Interviewer: The target is a HEAT repeat domain-containing protein from Eubacteriales, possibly a single domain of it: MLFSKKTPEEKMEKLVHRKAWGELSEYMFKDKEHKIALAQALGTSETEEAIDLLMELVESKDQDILEAACESLKKVGDDHNTTELLRILQTIPEENEPLRKKISETIQVLHKRG

The starting design is an 82-residue minibinder: MDEEIDEQIEKVRQMEDALERMLKRVARRLRIARAQPRRRSHRVPIRMIANLLHKMRELIVELYEAKRQLRELIRRARRRRR

Structure prediction before any mutation:
Amino acid sequence: MLFSKKTPEEKMEKLVHRKAWGELSEYMFKDKEHKIALAQALGTSETEEAIDLLMELVESKDQDILEAACESLKKVGDDHNTTELLRILQTIPEENEPLRKKISETIQVLHKRG
Amino acid sequence: MDEEIDEQIEKVRQMEDALERMLKRVARRLRIARAQPRRRSHRVPIRMIANLLHKMRELIVELYEAKRQLRELIRRARRRRR
């Protein structure tokens, strides 16, 4: 196996482990599929830099991106992150129940960690 | 009432904590941008920092208003006791 094609997820996971935050930040301006893969990869790191990017992905307010980012926050975040999630929740219209529900669920999970 | 004052104090404290965390996010983004090789574009880090600074400005305005409301609650409580 002299050369194997890496998936976007595999490439991003390596960048996360190398703490290449500058390179990772460039994916914030790529298409939706890249942003979802980025959100998933950031969930492998319990660093403040990864959480910063996850919060920015939640702020996209795209259902699929937000869900991936929230799932990663459940893995690597803690109670300190709930205040910013509450502020984001306040910016989402009451009619958008799926987005609001996902953020509320995430807040509850992080609160339980104390 | 004392309950209103206590609630407003906690609101102010939460806003101050949120501002401190946002300042730490700006500092982290600045360190990341400064560590990048010169050949990389700075457009991405500049946009992210500008967005954070905009949110900080909004929070600073809200904090100023929350503190003003706290001062008014205290003034009203003093007037009621006279």
């Amino acid at each position: 196996m002299l050369f194997s094609k890496k998936t976007p997820e595999e490439k991003m996971e390596k960048l996360v482990h190398r703490k290449a935050w500058g390179e990772l930040s460039e994916y914030m301006f790529k298409d939706k599929e890249h942003k979802i893969a980025l959100a998933q990869a950031l969930g492998t790191s319990e660093t403040e830099e990864a959480i910063d990017l996850l919060m920015e992905l939640v702020e996209s307010k795209d259902q699929d991106i937000l869900e991936a980012a929230c799932e990663s926050l459940k893995k690597v975040g803690d109670d300190h992150n709930t205040t910013e999630l509450l502020r984001i929740l306040q910016t989402i219209p009451e009619e958008n129940e799926p987005l609001r529900k996902k953020i509320s669920e995430t807040i509850q999970v992080l609160h339980k960690r104390g | 009432m004392d309950e209103e004052i206590d609630e407003q104090i906690e609101k102010v404290r939460q806003m101050e904590d949120a501002l401190e965390r946002m300042l730490k996010r700006v500092a982290r983004r600045l360190r990341i941008a400064r560590a990048q090789p010169r050949r990389r574009s700075h457009r991405v880090p500049i946009r992210m920092i500008a967005n954070l600074l905009h949110k900080m400005r909004e929070l600073i305005v809200e904090l100023y208003e929350a503190k003003r409301q706290l001062r008014e609650l205290i003034r009203r409580a003093r007037r009621r006791r006279r």

What is the site like?

Designer: It is a helical surface rich in glutamate and aspartate, with some hydrophobic side chains, faced by two binder helices and their connecting loop. Every structure and outcome here is computed, not measured.

Interviewer: Binder R25, in helix 1, forms salt bridges with target D52, E56 and E84. Binder K55, in helix 2, pairs with target E59. Is R25K/K55R an upgrade?

Designer: No, a large predicted downgrade, with no reliable placement on the target. Both charges are preserved, so side-chain geometry may matter, but neither mutation can be blamed alone.

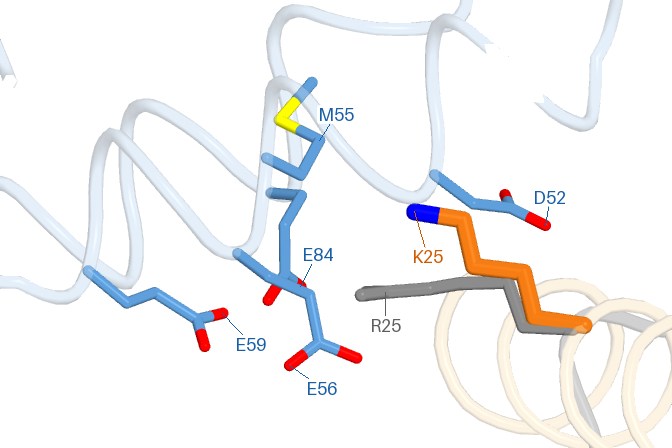
R25K overlaid on the earlier pose near target D52, E56 and E84, with the old side chain gray, the new orange and target residues blue. These views use one predicted model apiece and draw its polar contacts as dashes; the text counts only contacts that most of the models share.

Interviewer: In helix 1, M22 has no steady contact, while R28 lies against target E48 and E49 and pairs with E48 and D52. How does M22L/R28K affect complex formation?

Designer: It is predicted to be strongly disfavoured, and no clear pose emerges. Lysine may span two acids less well than arginine's broad guanidinium group, though M22L could contribute.

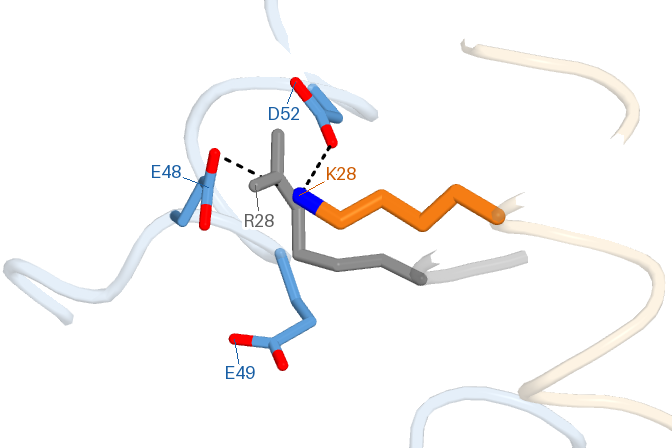
R28K beside target E48, E49 and D52.

Interviewer: Binder R21 only grazes target H80, and its neighbour M22 lacks a steady partner. Is R21S/M22Y expected to increase affinity?

Designer: Yes, an increase is expected, making this the best design so far. S21 rests on target E84, and Y22 brushes target E59, E84 and R87. Binder D17 gains contact with target T83 and binder K55 with target E56, while binder R28 leaves target E49. This stretch of helix 1 may settle more comfortably.

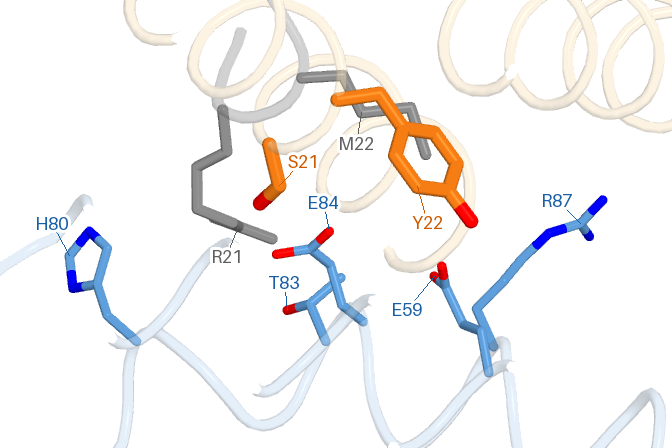
R21S/M22Y among target E59, H80, E84 and R87.

Interviewer: With those carried forward, helix 1's R31 pairs with target E49, and helix 2's L52 skims target E56. Is R31A/L52Y likely to make the binder stickier?

Designer: No, it is predicted to be far less sticky, without a dependable pose. Alanine cannot form the salt bridge, and tyrosine might crowd the interface.

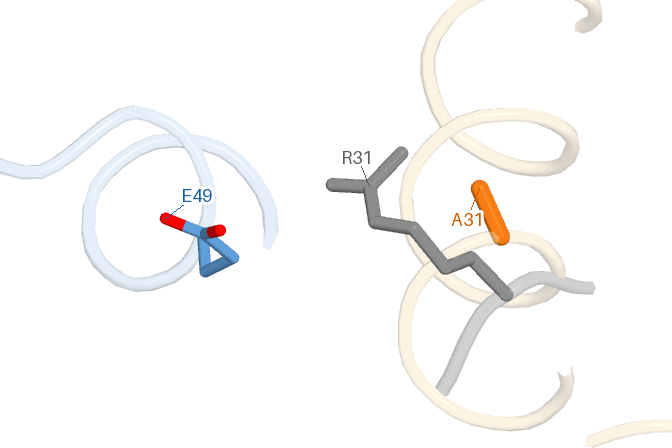
R31A beside target E49.

Interviewer: R29 in helix 1 hydrogen-bonds to target S25, and R47 in helix 2 lies against target F29. Is R29D/R47V an upgrade?

Designer: No, a steep predicted downgrade, with the placement uncertain. Aspartate may be repelled by this acidic surface, and valine may be too short to reach the ring.

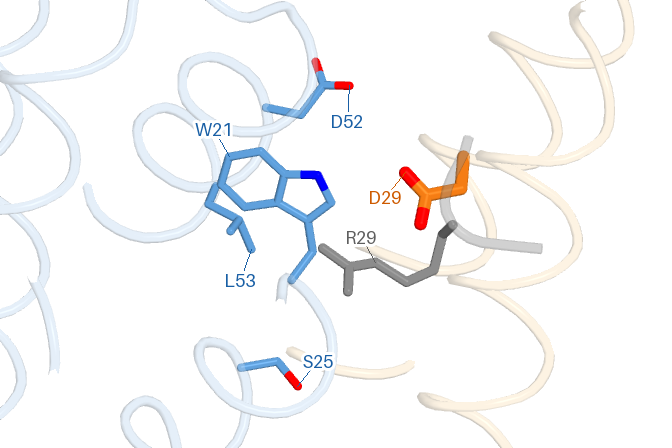
R29D near target W21, S25, D52 and L53.

Interviewer: Binder R28 bridges target E48 and D52, while helix 2's V44 sits against target S25, E26 and F29. What does R28K/V44D do to complex formation?

Designer: The prediction strongly disfavours it and finds no convincing arrangement. Besides shortening the arginine, this variant puts an acid beside target E26, which is plausibly costly.

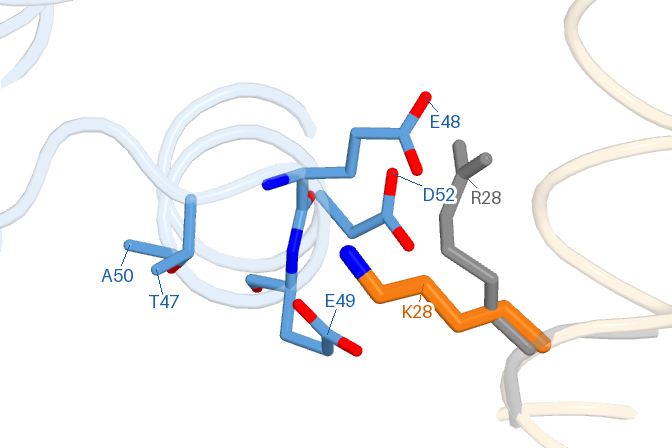
R28K overlaid on the earlier pose near target E48, E49 and D52.

Interviewer: Binder R29 and R31 meet target S25 and E49 respectively. Should R29L/R31H raise affinity?

Designer: No, a large decrease is expected, and the pose is unresolved. Leucine's side chain cannot hydrogen-bond and histidine is mostly neutral, so helix 1 probably loses attraction to the acids.

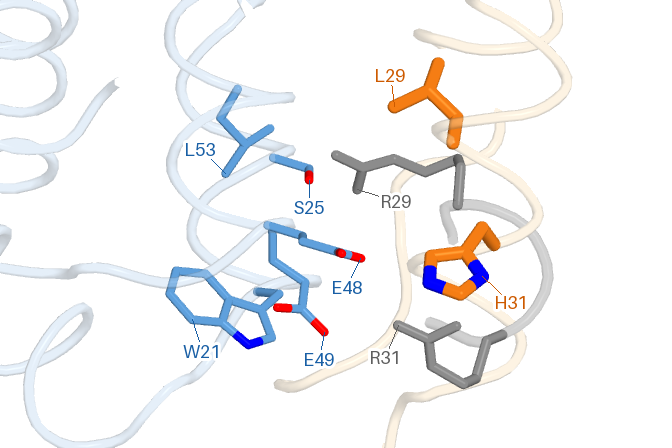
R29L/R31H near target W21, S25, E48 and E49.

Interviewer: Binder Y22 lightly touches target E59, E84 and R87. Binder R25 now rests on target D52 and pairs with E56, E59 and E84. Is Y22F/R25A likely stickier?

Designer: No, much less sticky in the prediction, with no trustworthy pose. Removing a positive charge from among those acids is the likelier cause, though the lost tyrosine hydroxyl is not tested separately.

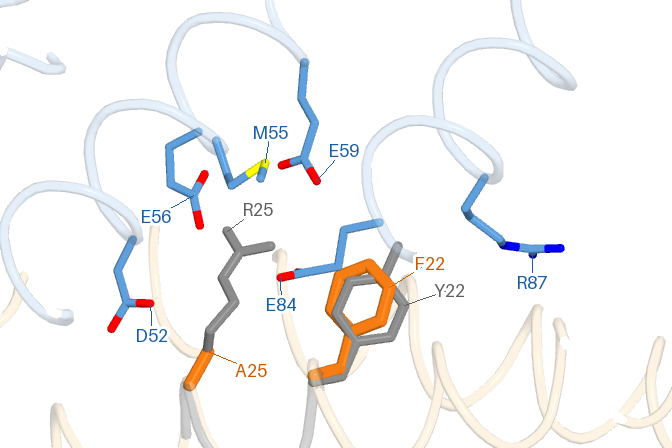
Y22F/R25A overlaid on the earlier pose near target D52, E56, E59, E84 and R87.

Interviewer: Is R28W/R47V an upgrade? It replaces the binder arginines that bridge target E48 and D52 and cover target F29.

Designer: No, a major predicted downgrade, leaving no settled pose. Tryptophan brings bulk without charge, which probably suits that acidic pair poorly, and valine may also give up contact with the ring.

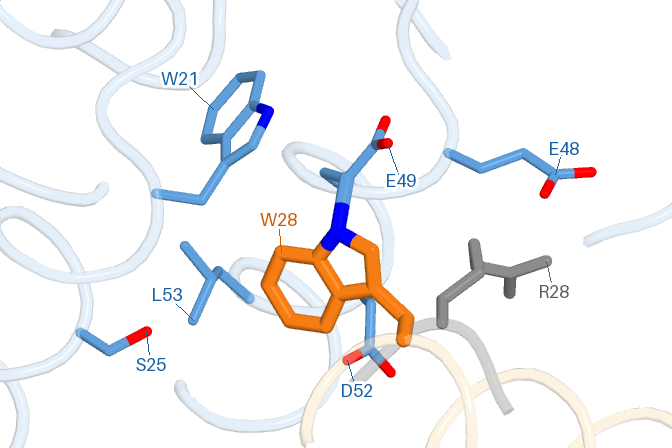
R28W near target W21, E48, E49 and D52.

Interviewer: Binder R25 still engages target D52, E56, E59 and E84, while helix 2's P45 has no steady contact. How does R25K/P45I affect complex formation?

Designer: It is predicted to be favoured, so both mutations join the best design so far. K25 keeps target D52 and E84, and I45 grazes target G22 and S25. Binder R29 switches from target S25 to E56, loop residue R38 pairs with target E26, and binder A18 meets target R87, while binder D17 and S21 lose packing. Replacing proline may steady helix 2. Since R25K also appears in a much poorer variant, its context evidently matters.

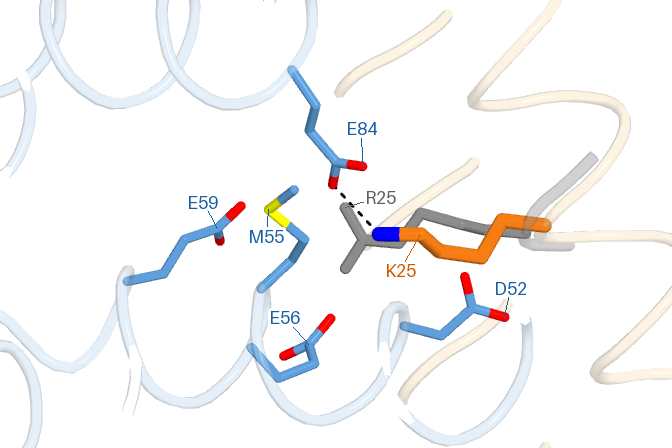
R25K among target D52, E56, E59 and E84.

Interviewer: Helix 1's A18 now touches target R87, and binder R47 lies on target F29. Is A18Y/R47W expected to increase affinity?

Designer: No, a large decrease is expected. Y18 still meets target R87, and W47 reaches target M28, F29 and E56, but the pose shifts. Binder Y22, R38 and S41 lose interactions with target E84, E26 and G22 respectively. The bulky rings may gain local contact at the expense of overall fit.

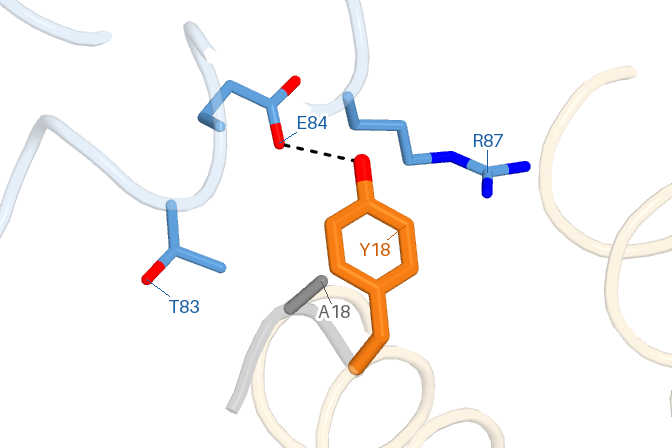
A18Y beside target T83, E84 and R87.

Interviewer: With binder A18 on target R87 and binder S21 just brushing target E84, is A18V/S21I likely stickier?

Designer: Yes, it is predicted to be stickier and becomes the best design so far. V18 keeps target R87, and I21 lies across target T83 and E84. Binder R28 regains target E49, while binder Y22 loses packing on target E84. Modest branched side chains probably fit the carbon-rich parts of these polar residues.

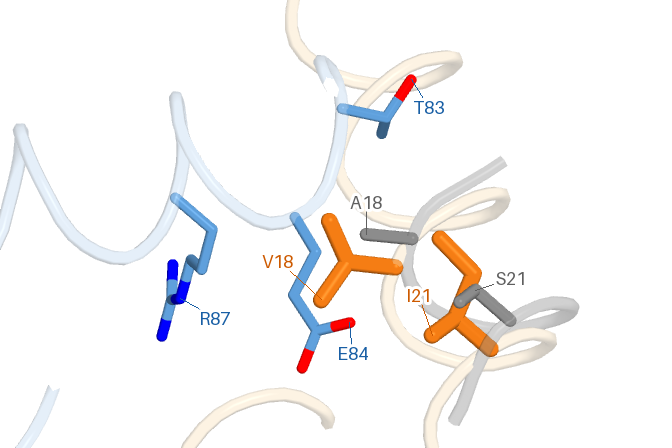
A18V/S21I beside target T83, E84 and R87.

Interviewer: From there, binder R28 contacts target E48, E49 and D52, and helix 2's L59 skims target R87. Is R28K/L59R an upgrade?

Designer: No, a large predicted downgrade. K28 retains only the salt bridge to target E48, and R59 finds no steady partner. Binder E62 loses target R87 and binder S41 its hydrogen bond to target G22, despite gains at binder Y22 and K25. Every R28K variant fares badly, suggesting arginine's reach matters, though the mutation never comes alone.

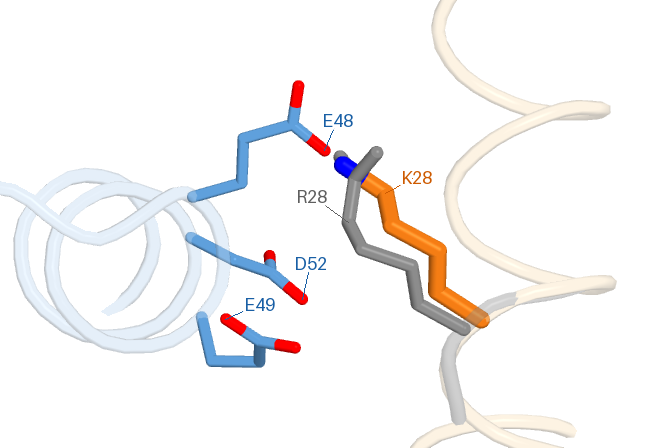
R28K beside target E48, E49 and D52.

Interviewer: Binder V44 sits on target S25, E26 and F29, and binder I45 on target G22. What does V44L/I45T do to complex formation?

Designer: It is predicted to be essentially unaffected, so neither is kept. L44 retains target E26 and F29, and T45 grazes target G22 and S25. Binder R38 and R40 gain salt bridges, while binder R29 trades its own for a hydrogen bond and S41 loses a hydrogen bond. These changes may cancel.

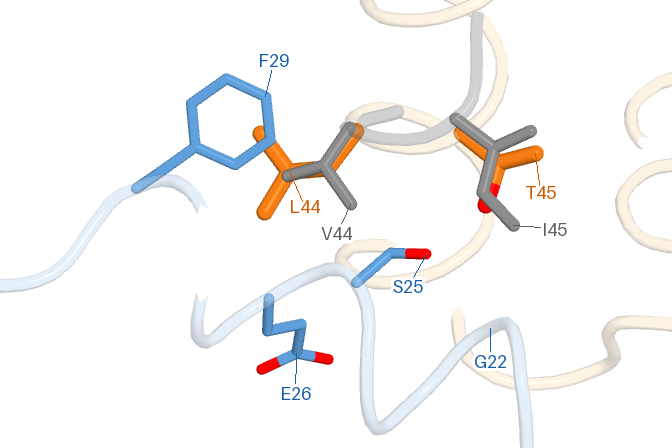
V44L/I45T against target G22, S25, E26 and F29.

Interviewer: Binder V18 rests on target R87, and binder I21 on target T83 and E84. Should V18Y/I21R raise affinity?

Designer: No, a sharp decrease is expected, with no reliable pose. Both variants with binder Y18 do poorly, hinting at crowding, but the loss of isoleucine's packing could matter too.

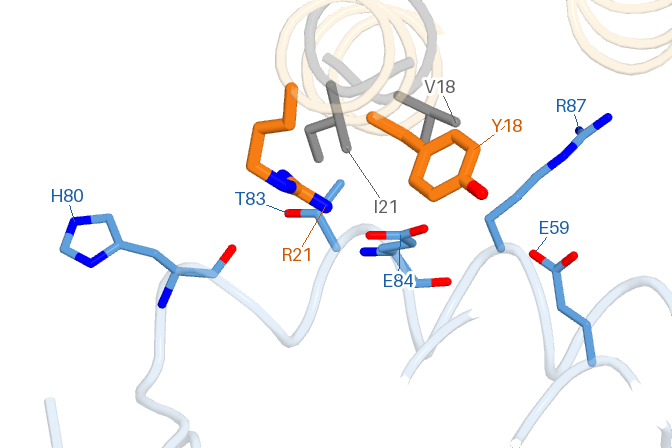
V18Y/I21R overlaid on the earlier pose near target H80, T83, E84 and R87.

Interviewer: The binder's loop residue R38 touches target E23 and pairs with E26, while binder I45 covers target G22. Is R38H/I45M likely stickier?

Designer: No, predicted stickiness is about unchanged, and the variant is set aside. H38 only brushes target E23, and M45 still covers target G22. New salt bridges from binder K25 and R29 to target D52 may offset the losses around the loop.

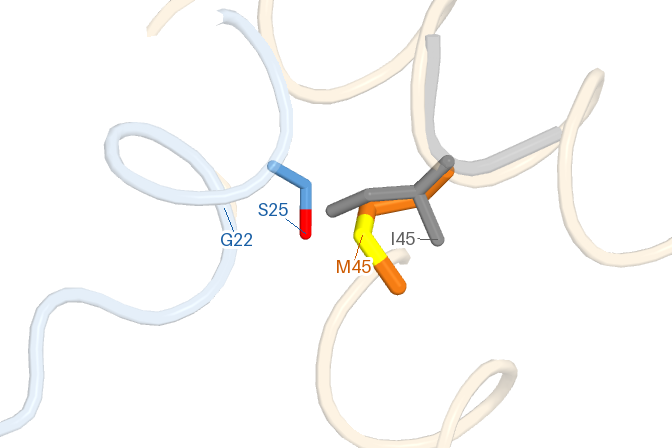
I45M beside target G22 and S25.

Interviewer: Binder K25 rests on target D52 and pairs with E84, and binder V44 contacts target S25, E26 and F29. Is K25G/V44D an upgrade?

Designer: No, a severe predicted downgrade, without a clear placement. Glycine removes a charge and may loosen helix 1, while aspartate again risks repulsion from target E26.

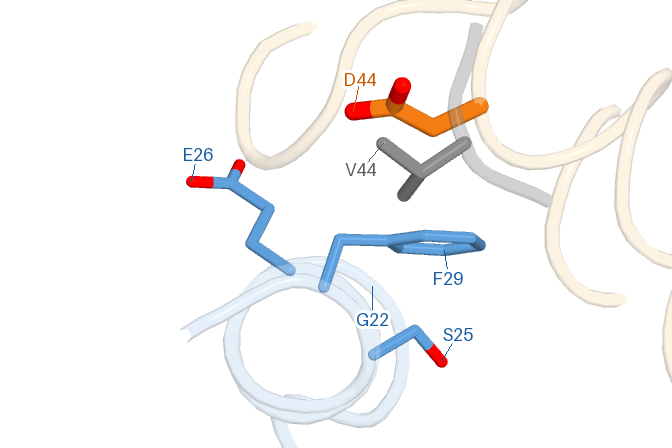
V44D overlaid on the earlier pose near target G22, S25, E26 and F29.

Interviewer: Binder R47 lies on target F29, and binder L59 scarcely reaches target R87. How does R47F/L59V affect complex formation?

Designer: Little effect is predicted, so the best design so far stands. F47 and V59 keep those same contacts, suggesting that position 47 supplies packing more than charge.

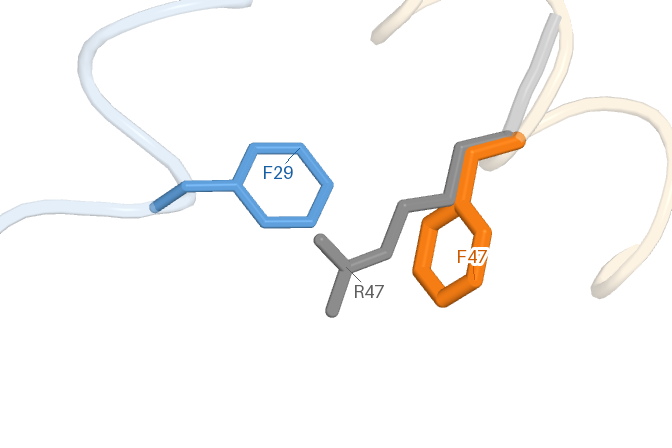
R47F beside target F29.

Interviewer: Which design is best overall?

Designer: The one carrying A18V/R21I/M22Y/R25K/P45I relative to the start. It is predicted to be far better, with a confidently modelled interface: MDEEIDEQIEKVRQMEDVLEIYLKKVARRLRIARAQPRRRSHRVIIRMIANLLHKMRELIVELYEAKRQLRELIRRARRRRR

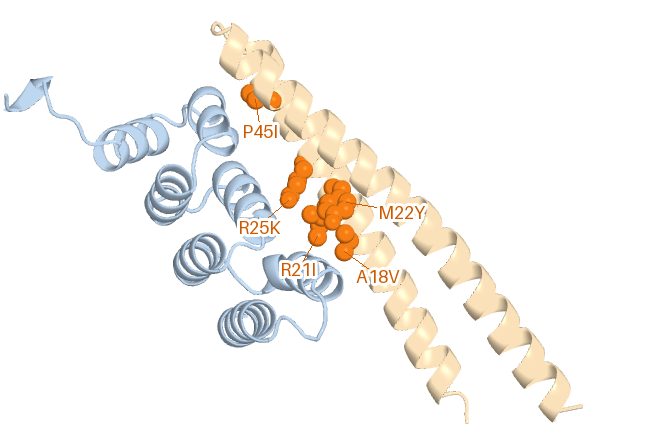
The final complex, with the target pale blue, the binder pale orange and side chains that differ from the start as orange spheres.

Interviewer: What does this target want from a binder?

Designer: The predictions favour positive charge along helix 1: K25 toward target E84, R28 toward target E48 and D52, R29 toward target E56, and R31 toward target E49. Lysine can serve at binder position 25, whereas arginine looks preferable at 28. Binder K55 and E62 add salt bridges to target E59 and R87.

They also favour moderately sized hydrophobic side chains around those charges: binder V18 and I21 against target T83, E84 and R87, binder I32 on target W21, and binder V44 and M48 around target F29. Binder position 47 accepts arginine or phenylalanine, and 45 accepts isoleucine, threonine or methionine. Nearby, binder S41 hydrogen-bonds to target G22 and E26.

They argue against acids at binder positions 29 and 44, stripping charge from 25, 28 or 31, and bulky tyrosine at 18. Because the mutations all come in pairs, each single-position preference remains an inference.